# Swaps in a minibinder against a chitin-binding type-3 domain-containing protein

The target was a chitin-binding type-3 domain-containing protein, or possibly one domain of it: MDMIKLAAEMRTALQYFVTTLDAETQLDKMLEIPSMFPAYEVGKAYKVKDVISYGVNSVGDPQLYQVLQDHTSAAEWTPDTATSLYKAIGVTEGGYPVWVQPLGASDAYNTGDIVSHNGTLYISTMDGNVWSPETYPAGWEVYAE

Starting minibinder: MTERERAELAREYIREFRDFAEILLRLAERDPGMREGFETWARMALELADLLARDLAEREAAQ

Here is the predicted structure of the unmutated complex.
């Protein structure tokens, strides 16, 4: 058995599973696993409420978008610019990502990263920051836009 | 694809599946209604990561 082909097929199956999550009621779960959502593809038929990734947000995580209209994607209408077709999710109106629990050092926040947590913006005061503002307040400062 | 490229890709999948499993298990703890689904996918991801790791080790031992 070709183990690399099997791995690719398994990754595709996991992506199908995560697309069953609903951004209206399960956004917090979706934001913890953003790398499992399918990447934006040109020439693909998208449907309302599909969730895809395109690019990275300000803290280096995949940026997720929800599709707003049924359409077939085109190279000139990317998720970050075609706001009639795609809505960025997991960010504030000002574009700051929602705080998400890191797995560990590989996805920790670093000094200067700005996140929203429970409606308040915070800037990280440290590298390797795996804590929430509640758990470790010294690792964060309230940030004023 | 070269054996070096294959080994690099296998290591990337192994890391990714183990990371996915850890996240899925955390989600299972927080959501009783989705627990069985999340746990099932986590177990499958871990089993595949282990199979990939054994295959990789066998290939490298043969070199």
């Amino acid at each position: 058995m070709d183990m690399i082909k099997l791995a690719a097929e398994m990754r595709t199956a996991l992506q199908y599973f995560v697309t069953t999550l609903d951004a209206e009621t399960q956004l917090d779960k979706m934001l913890e696993i953003p790398s499992m959502f399918p990447a934006y593809e040109v020439g693909k038929a998208y449907k309302v409420k599909d969730v895809i990734s395109y690019g990275v947000n300000s803290v280096g995580d995949p940026q997720l978008y929800q599709v707003l209209q049924d359409h077939t994607s085109a190279a000139e209408w990317t998720p970050d610019t075609a706001t009639s077709l795609y809505k960025a999710i997991g960010v504030t109106e000002g574009g700051y990502p929602v705080w998400v629990q890191p797995l560990g050092a590989s996805d920790a926040y670093n000094t200067g990263d700005i996140v929203s947590h429970n409606g308040t913006l915070y800037i990280s005061t440290m590298d390797g920051n795996v804590w929430s503002p509640e758990t470790y307040p010294a690792g964060w400062e309230v940030y004023a836009e | 694809m070269t054996e070096r490229e294959r080994a690099e890709l296998a290591r990337e999948y192994i890391r990714e599946f183990r990371d996915f499993a850890e996240i899925l298990l955390r989600l299972a703890e927080r959501d009783p209604g989705m627990r069985e689904g999340f746990e099932t996918w986590a177990r499958m991801a871990l089993e595949l990561a282990d199979l990939l790791a054994r295959d990789l080790a066998e290939r490298e031992a043969a070199q």

Every structure and change in binding below was a computed prediction, with nothing measured.

## Lysine in place of Leu9

Leu9, in the binder's first helix, rested against the target's Ile4. The swap was predicted to be harmless, and the starting design remained the parent sequence. Lysine still reached Ile4, probably because the hydrocarbon part of its side chain could stand in for leucine.

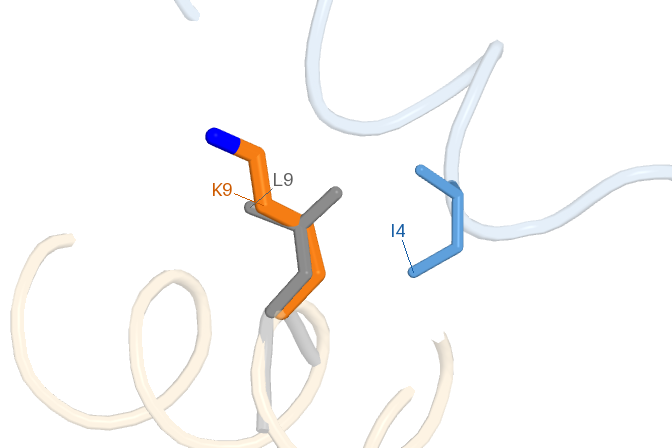
Lysine in place of Leu9 beside target Ile4, with the old side chain gray, the new one orange and target residues blue. These views use one predicted model apiece and draw its polar contacts as dashes; the text goes by what most predictions agree on, which may be fewer bonds.

## Serine in place of Arg6, tyrosine in place of Thr40

The binder's Arg6 formed a salt bridge with target Asp2 and leaned on Ile4, while Thr40, in the second helix, had no consistent partner. This mutant was predicted to bind better and became the parent sequence. Serine only grazed Ile4, tyrosine found no lasting contact, and the binder's Phe20 picked up target Ile33. The bridge appeared dispensable, but the contacts did little to explain the gain.

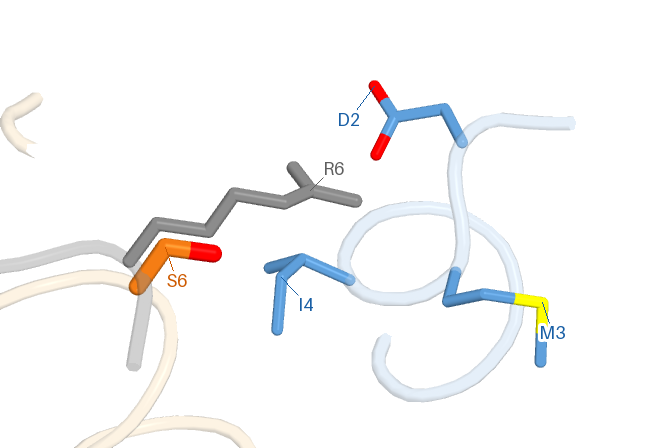
Serine in place of Arg6, with target Asp2, Met3 and Ile4.

## Valine in place of Phe17, glutamate in place of Arg30

In the binder's first helix, Phe17 lay against target Ala7, Met10 and Arg11, and Arg30 paired with target Asp28 and Glu32. The predicted effect was strongly negative, and both swaps were dropped. No reliable binding arrangement emerged. Valine may have left a cavity, glutamate may have been repelled by the two acids, or both.

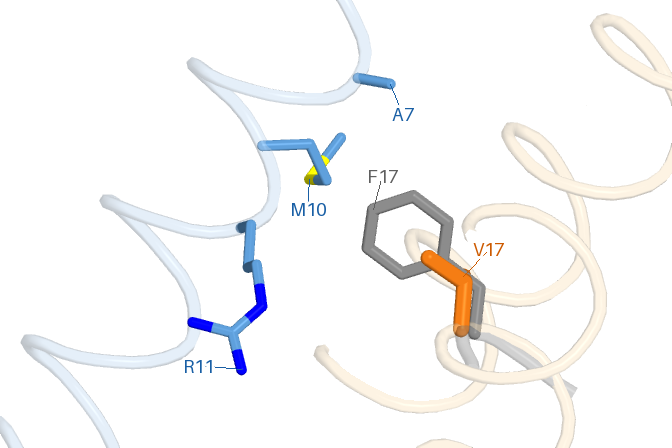
Valine in place of Phe17, overlaid on the parent's pose, with target Ala7, Met10 and Arg11.

## Lysine in place of Ile23

The binder's Ile23 touched target Glu32, Ile33 and Leu103. The mutant was superior by the score and took over as the parent sequence. Lysine kept the Ile33 and Leu103 contacts. Its positive charge may have suited this acidic neighborhood, although no salt bridge appeared.

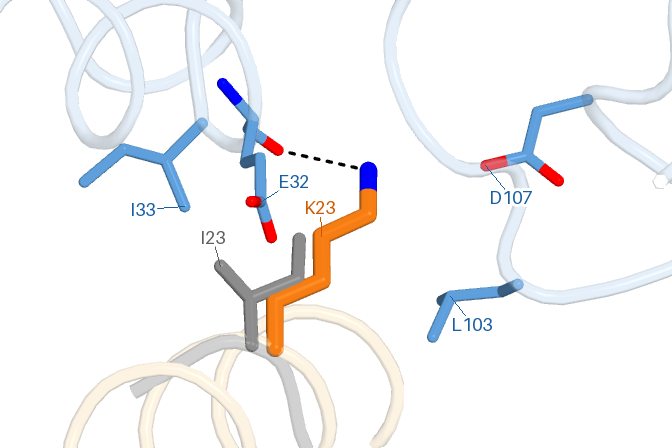
Lysine in place of Ile23, with target Glu32, Ile33, Leu103 and Asp107.

## Tryptophan in place of Glu16, leucine in place of Arg26, glutamine in place of Asp55

The binder's Glu16 formed a salt bridge with target Arg11. Its Arg26 bridged to target Glu32 and touched Leu103, and its Asp55 met target Met3. The combination was predicted to be very harmful and was set aside.

Tryptophan spread across target Arg11, Leu14, Gln15 and Met36, leucine kept Leu103, and glutamine scarcely reached Met3. Both bridges disappeared. New contacts formed elsewhere, but the binder's second helix lost some with target Leu6, Met10 and Ala13, suggesting an unfavorable shift in its seating.

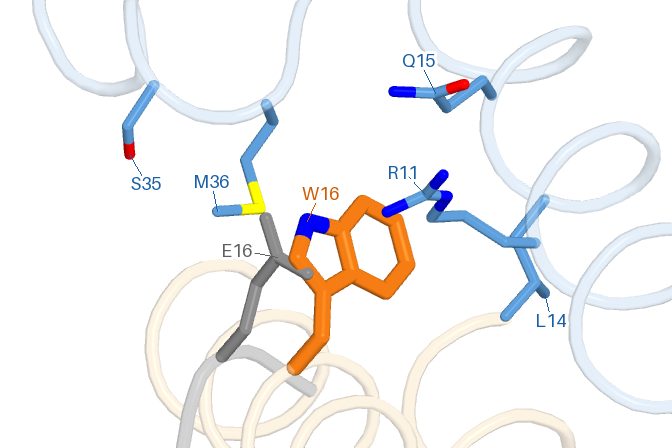
Tryptophan in place of Glu16, with target Arg11, Leu14, Gln15, Ser35 and Met36.

## Leucine in place of Tyr13, arginine in place of Asp31, phenylalanine in place of Met34

The binder's Tyr13 covered target Ile4 and Ala7, its loop residue Asp31 paired with target Lys29, and its Met34 touched the target's Phe17. This mutant was predicted to bind far worse, so the parent sequence stood. The model could not place it with confidence. Putting a positive charge opposite Lys29 was one plausible cause among three.

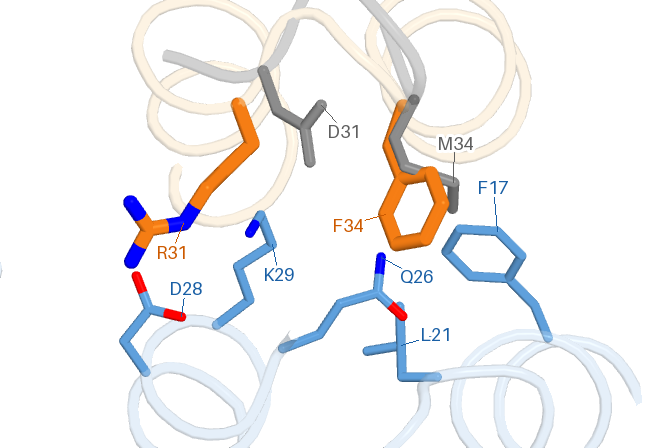
Arginine in place of Asp31 and phenylalanine in place of Met34, overlaid on the parent's pose, near target Phe17, Leu21 and Lys29.

## Leucine in place of Tyr13, valine in place of Leu52

The binder's Tyr13, against target Ile4 and Ala7, was changed along with its Leu52, which met target Met3 and Ala7 from the second helix. By the score the mutant was greatly inferior, and it was discarded. Leucine retained only Ile4, and valine hardly reached either partner. Alanine offers little protruding surface, so the smaller side chains probably left Ala7 poorly covered.

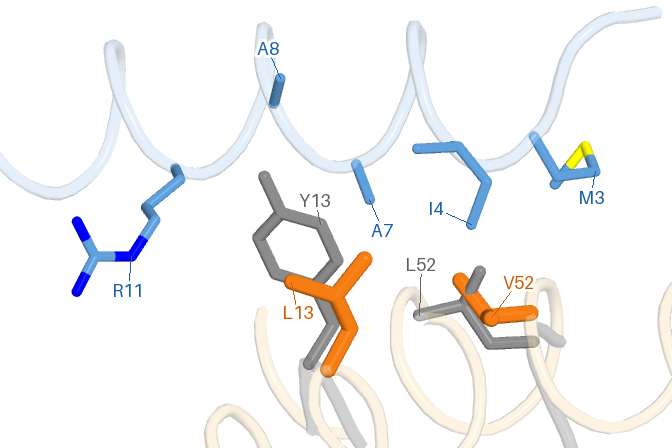
Leucine in place of Tyr13 and valine in place of Leu52, around target Met3, Ile4 and Ala7.

## Arginine in place of Lys23, leucine in place of Arg30, lysine in place of Leu51

The binder's Lys23 lay on target Ile33 and Leu103, its Arg30 bridged to target Glu32, and its Leu51 touched target Met3. The predicted effect was negative, and none of the swaps was kept.

Arg23 added salt bridges with target Glu32 and Asp107, plus hydrogen bonds to the backbone of Glu32 and Gln101. However, Leu30 had no stable partner and Lys51 only brushed Met3. Those losses may have outweighed the new polar contacts, which also carry a cost in shedding water.

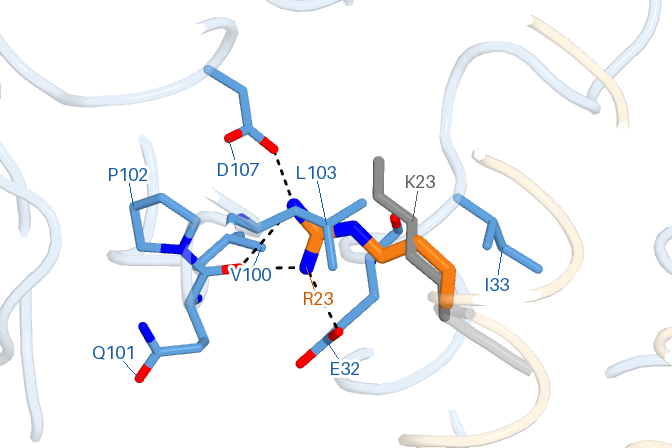
Arginine in place of Lys23, near target Glu32, Ile33, Gln101, Leu103 and Asp107.

## Methionine in place of Phe17, isoleucine in place of Leu52

The binder's Phe17 sat among target Ala7, Met10, Arg11 and Leu14, and its Leu52 spanned target Met3 and Ala7. Together the swaps were predicted to be severely harmful, leaving the parent sequence unchanged. Methionine held no persistent contact, and isoleucine kept only Met3. Both were still hydrophobic, so shape was the likelier problem.

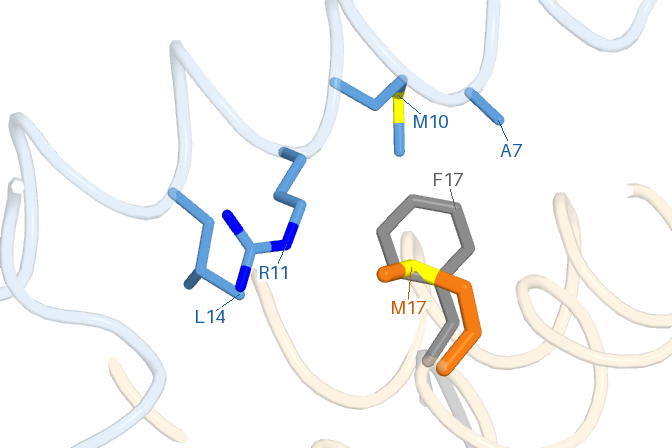
Methionine in place of Phe17, with target Ala7, Met10, Arg11 and Leu14.

## Glycine in place of Trp41, isoleucine in place of Leu52

From the binder's second helix, Trp41 covered target Ala13, Leu14 and Phe17, while Leu52 met target Met3 and Ala7. Predicted to bind much worse, this mutant was rejected. Its position on the target was uncertain. Glycine removed a broad nonpolar surface and tends to destabilize helices, though isoleucine may have contributed.

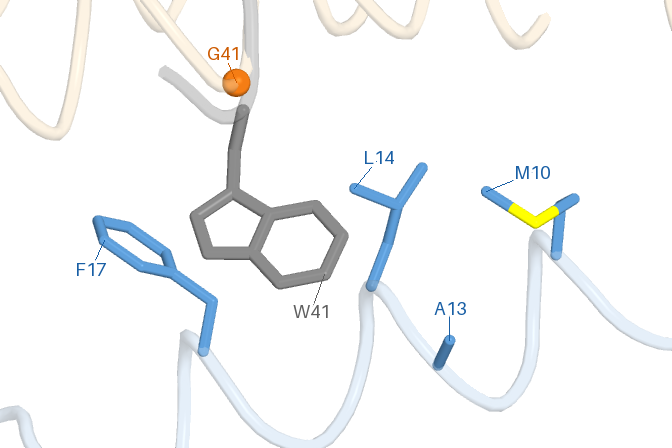
Glycine in place of Trp41, with target Met10, Ala13, Leu14 and Phe17.

## Leucine in place of Phe17

Only the binder's Phe17 changed here, at its site among target Ala7, Met10, Arg11 and Leu14. The predicted effect was sharply negative, so phenylalanine stayed. The mutant had no convincing bound structure. Leucine presumably could not fill the site as the flat ring had, a reading consistent with the valine and methionine mutants.

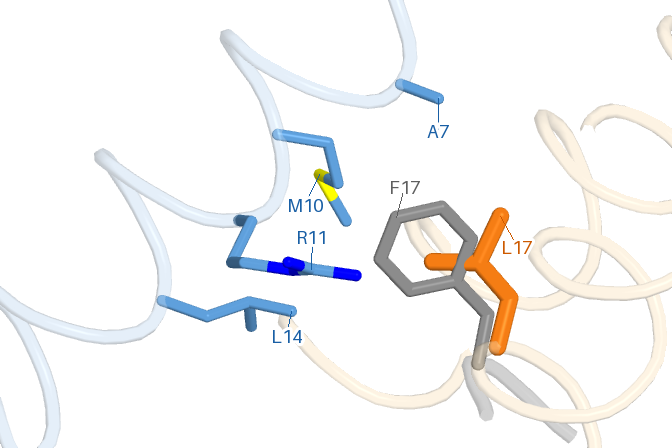
Leucine in place of Phe17, with target Ala7, Met10, Arg11 and Leu14.

## Arginine in place of Ala10, arginine in place of Glu16, valine in place of Leu51

The binder's Ala10 skimmed target Ile4, its Glu16 paired with target Arg11, and its Leu51 touched target Met3. The mutant was far inferior by the score and went no further. No trustworthy complex was obtained. Arg16 may have repelled target Arg11, or Arg10 may have crowded the interface, but no swap was tested alone.

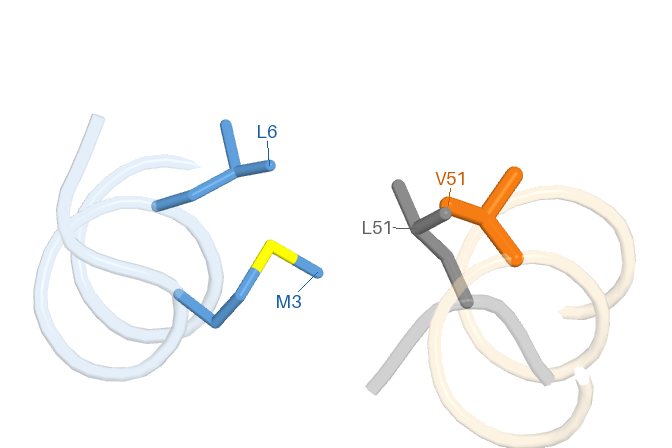
Valine in place of Leu51, with target Met3 and Leu6.

## Tryptophan in place of Phe17

The binder's Phe17, nestled against target Ala7, Met10, Arg11 and Leu14, was exchanged for a larger aromatic. This was predicted to be highly harmful and was not retained. Tryptophan kept all those partners except Ala7, while the binder's Glu16, Leu51 and Leu52 lost packing against target Arg11, Met3 and Ala7, respectively. The bigger ring probably wedged the surfaces apart, implying a site closely matched to phenylalanine.

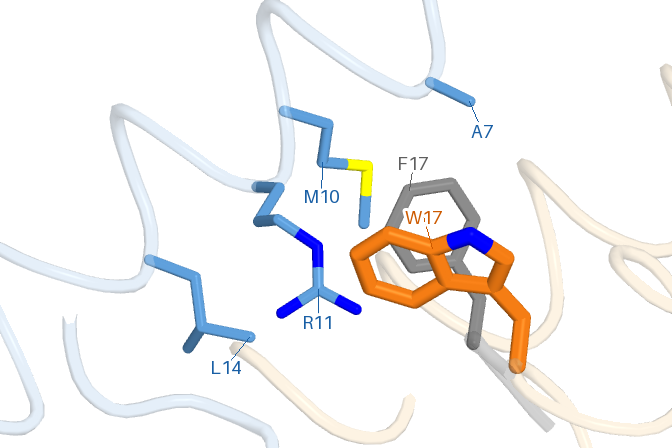
Tryptophan in place of Phe17, with target Ala7, Met10, Arg11 and Leu14.

## Leucine in place of Tyr13, isoleucine in place of Lys23, alanine in place of Trp41

The binder's Tyr13 touched target Ile4 and Ala7, its Lys23 target Ile33 and Leu103, and its Trp41 target Ala13, Leu14 and Phe17. The mutant was predicted to bind far worse and was abandoned. It could not be positioned reliably. Besides undoing the earlier gain at position 23, it removed two aromatic rings that probably anchored the helices.

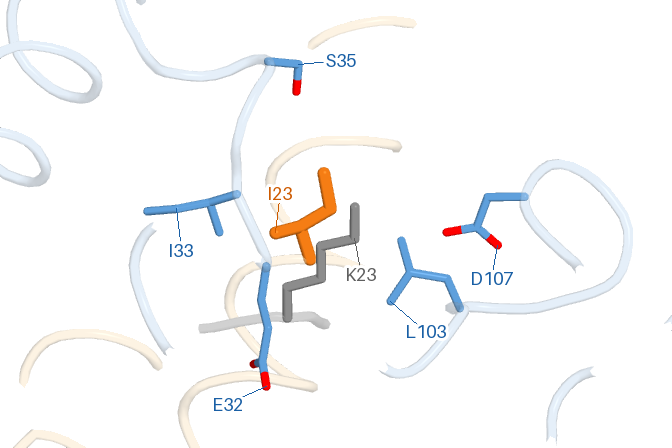
Isoleucine in place of Lys23, near target Glu32, Ile33, Leu103 and Asp107.

## Histidine in place of Ser6, aspartate in place of Phe20, serine in place of Gly37

The binder's Ser6 grazed target Ile4, its Phe20 lay on target Leu14 and Met36, and its Gly37 just reached the target's Phe17. The predicted effect was positive, and this mutant became the parent sequence.

His6 settled against Ile4 and Ser37 against the target's Phe17, while Asp20 kept only Met36. The binder's Glu16 and Leu51 lost packing against target Arg11 and Met3. Filling two small gaps may have compensated, but the gain could not be assigned to any one swap.

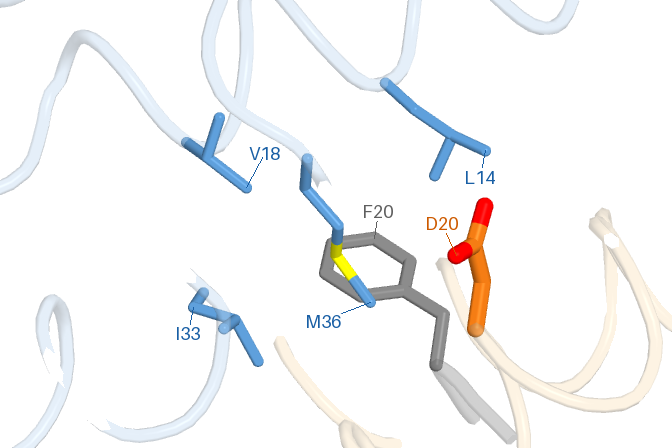
Aspartate in place of Phe20, with target Leu14, Val18, Ile33 and Met36.

## Arginine in place of Glu8, glutamate in place of Leu51

The binder's Glu8 had no regular partner, and its Leu51 now only skimmed target Met3. The predicted effect was neutral, so the parent sequence was retained. Arg8 likewise found no partner and Glu51 made the same faint contact, suggesting that both positions were peripheral.

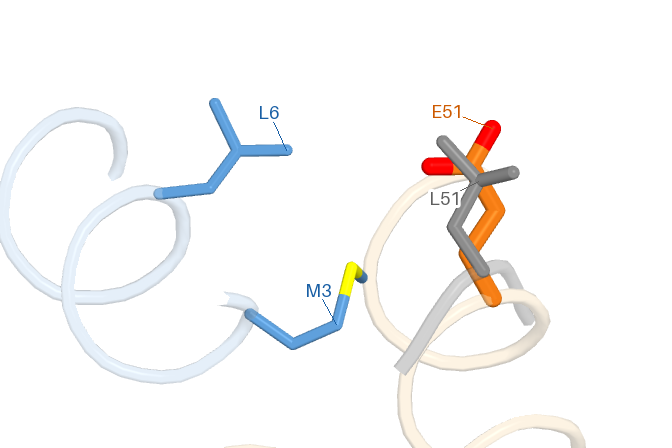
Glutamate in place of Leu51, with target Met3 and Leu6.

## Lysine in place of Leu9, arginine in place of Met44, glutamate in place of Leu51

The binder's Leu9 touched target Ile4, its Met44 lay on target Met10, and its Leu51 brushed target Met3. These swaps were predicted to be harmless but offered no advantage, and were not adopted. All three contacts persisted, probably because long charged side chains can pack with their stems while leaving their tips in water.

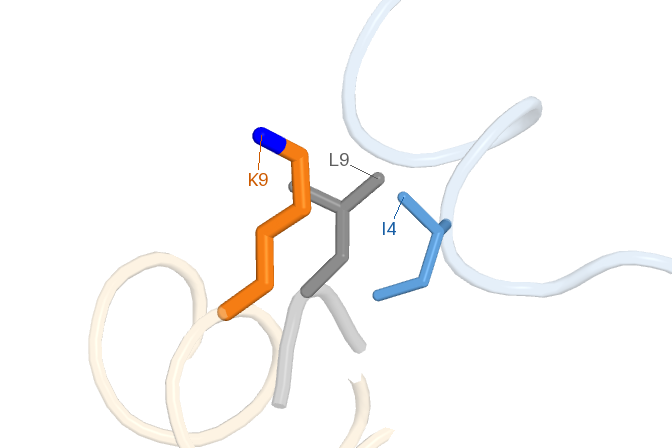
Lysine in place of Leu9, with target Ile4.

## The final sequence and the target's preferences

The best design overall carried His6, Asp20, Lys23, Ser37 and Tyr40: MTEREHAELAREYIREFRDDAEKLLRLAERDPGMRESFEYWARMALELADLLARDLAEREAAQ

It was predicted to bind far better than the starting design, with a confidently modelled interface.

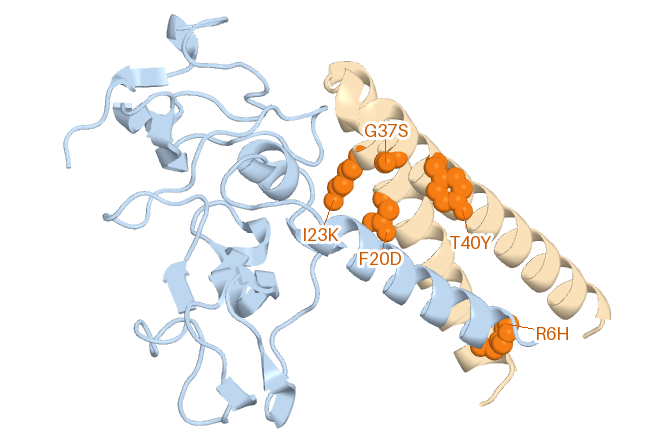
The final complex, with the target pale blue, the binder pale orange and side chains that differ from the start as orange spheres.

The predictions favored close nonpolar packing along the target helix running through Met3, Ala7, Met10, Leu14 and Phe17. Phenylalanine at binder position 17 was the clearest requirement, since both leucine and tryptophan were very harmful alone. The binder's Tyr13, Trp41 and Leu52 also looked worth preserving, though they were only changed in combinations.

Around that core, the predictions favored lysine at binder position 23 and, less directly, the salt bridges from binder Glu16, Arg30 and Asp31 to target Arg11, Glu32 and Lys29. Binder positions 8, 9, 44 and 51 tolerated charged side chains, and position 20 did not need a ring. The changes to avoid were shrinking or enlarging the central phenylalanine, stripping away the other aromatic anchors, and facing the target's charges with like charges.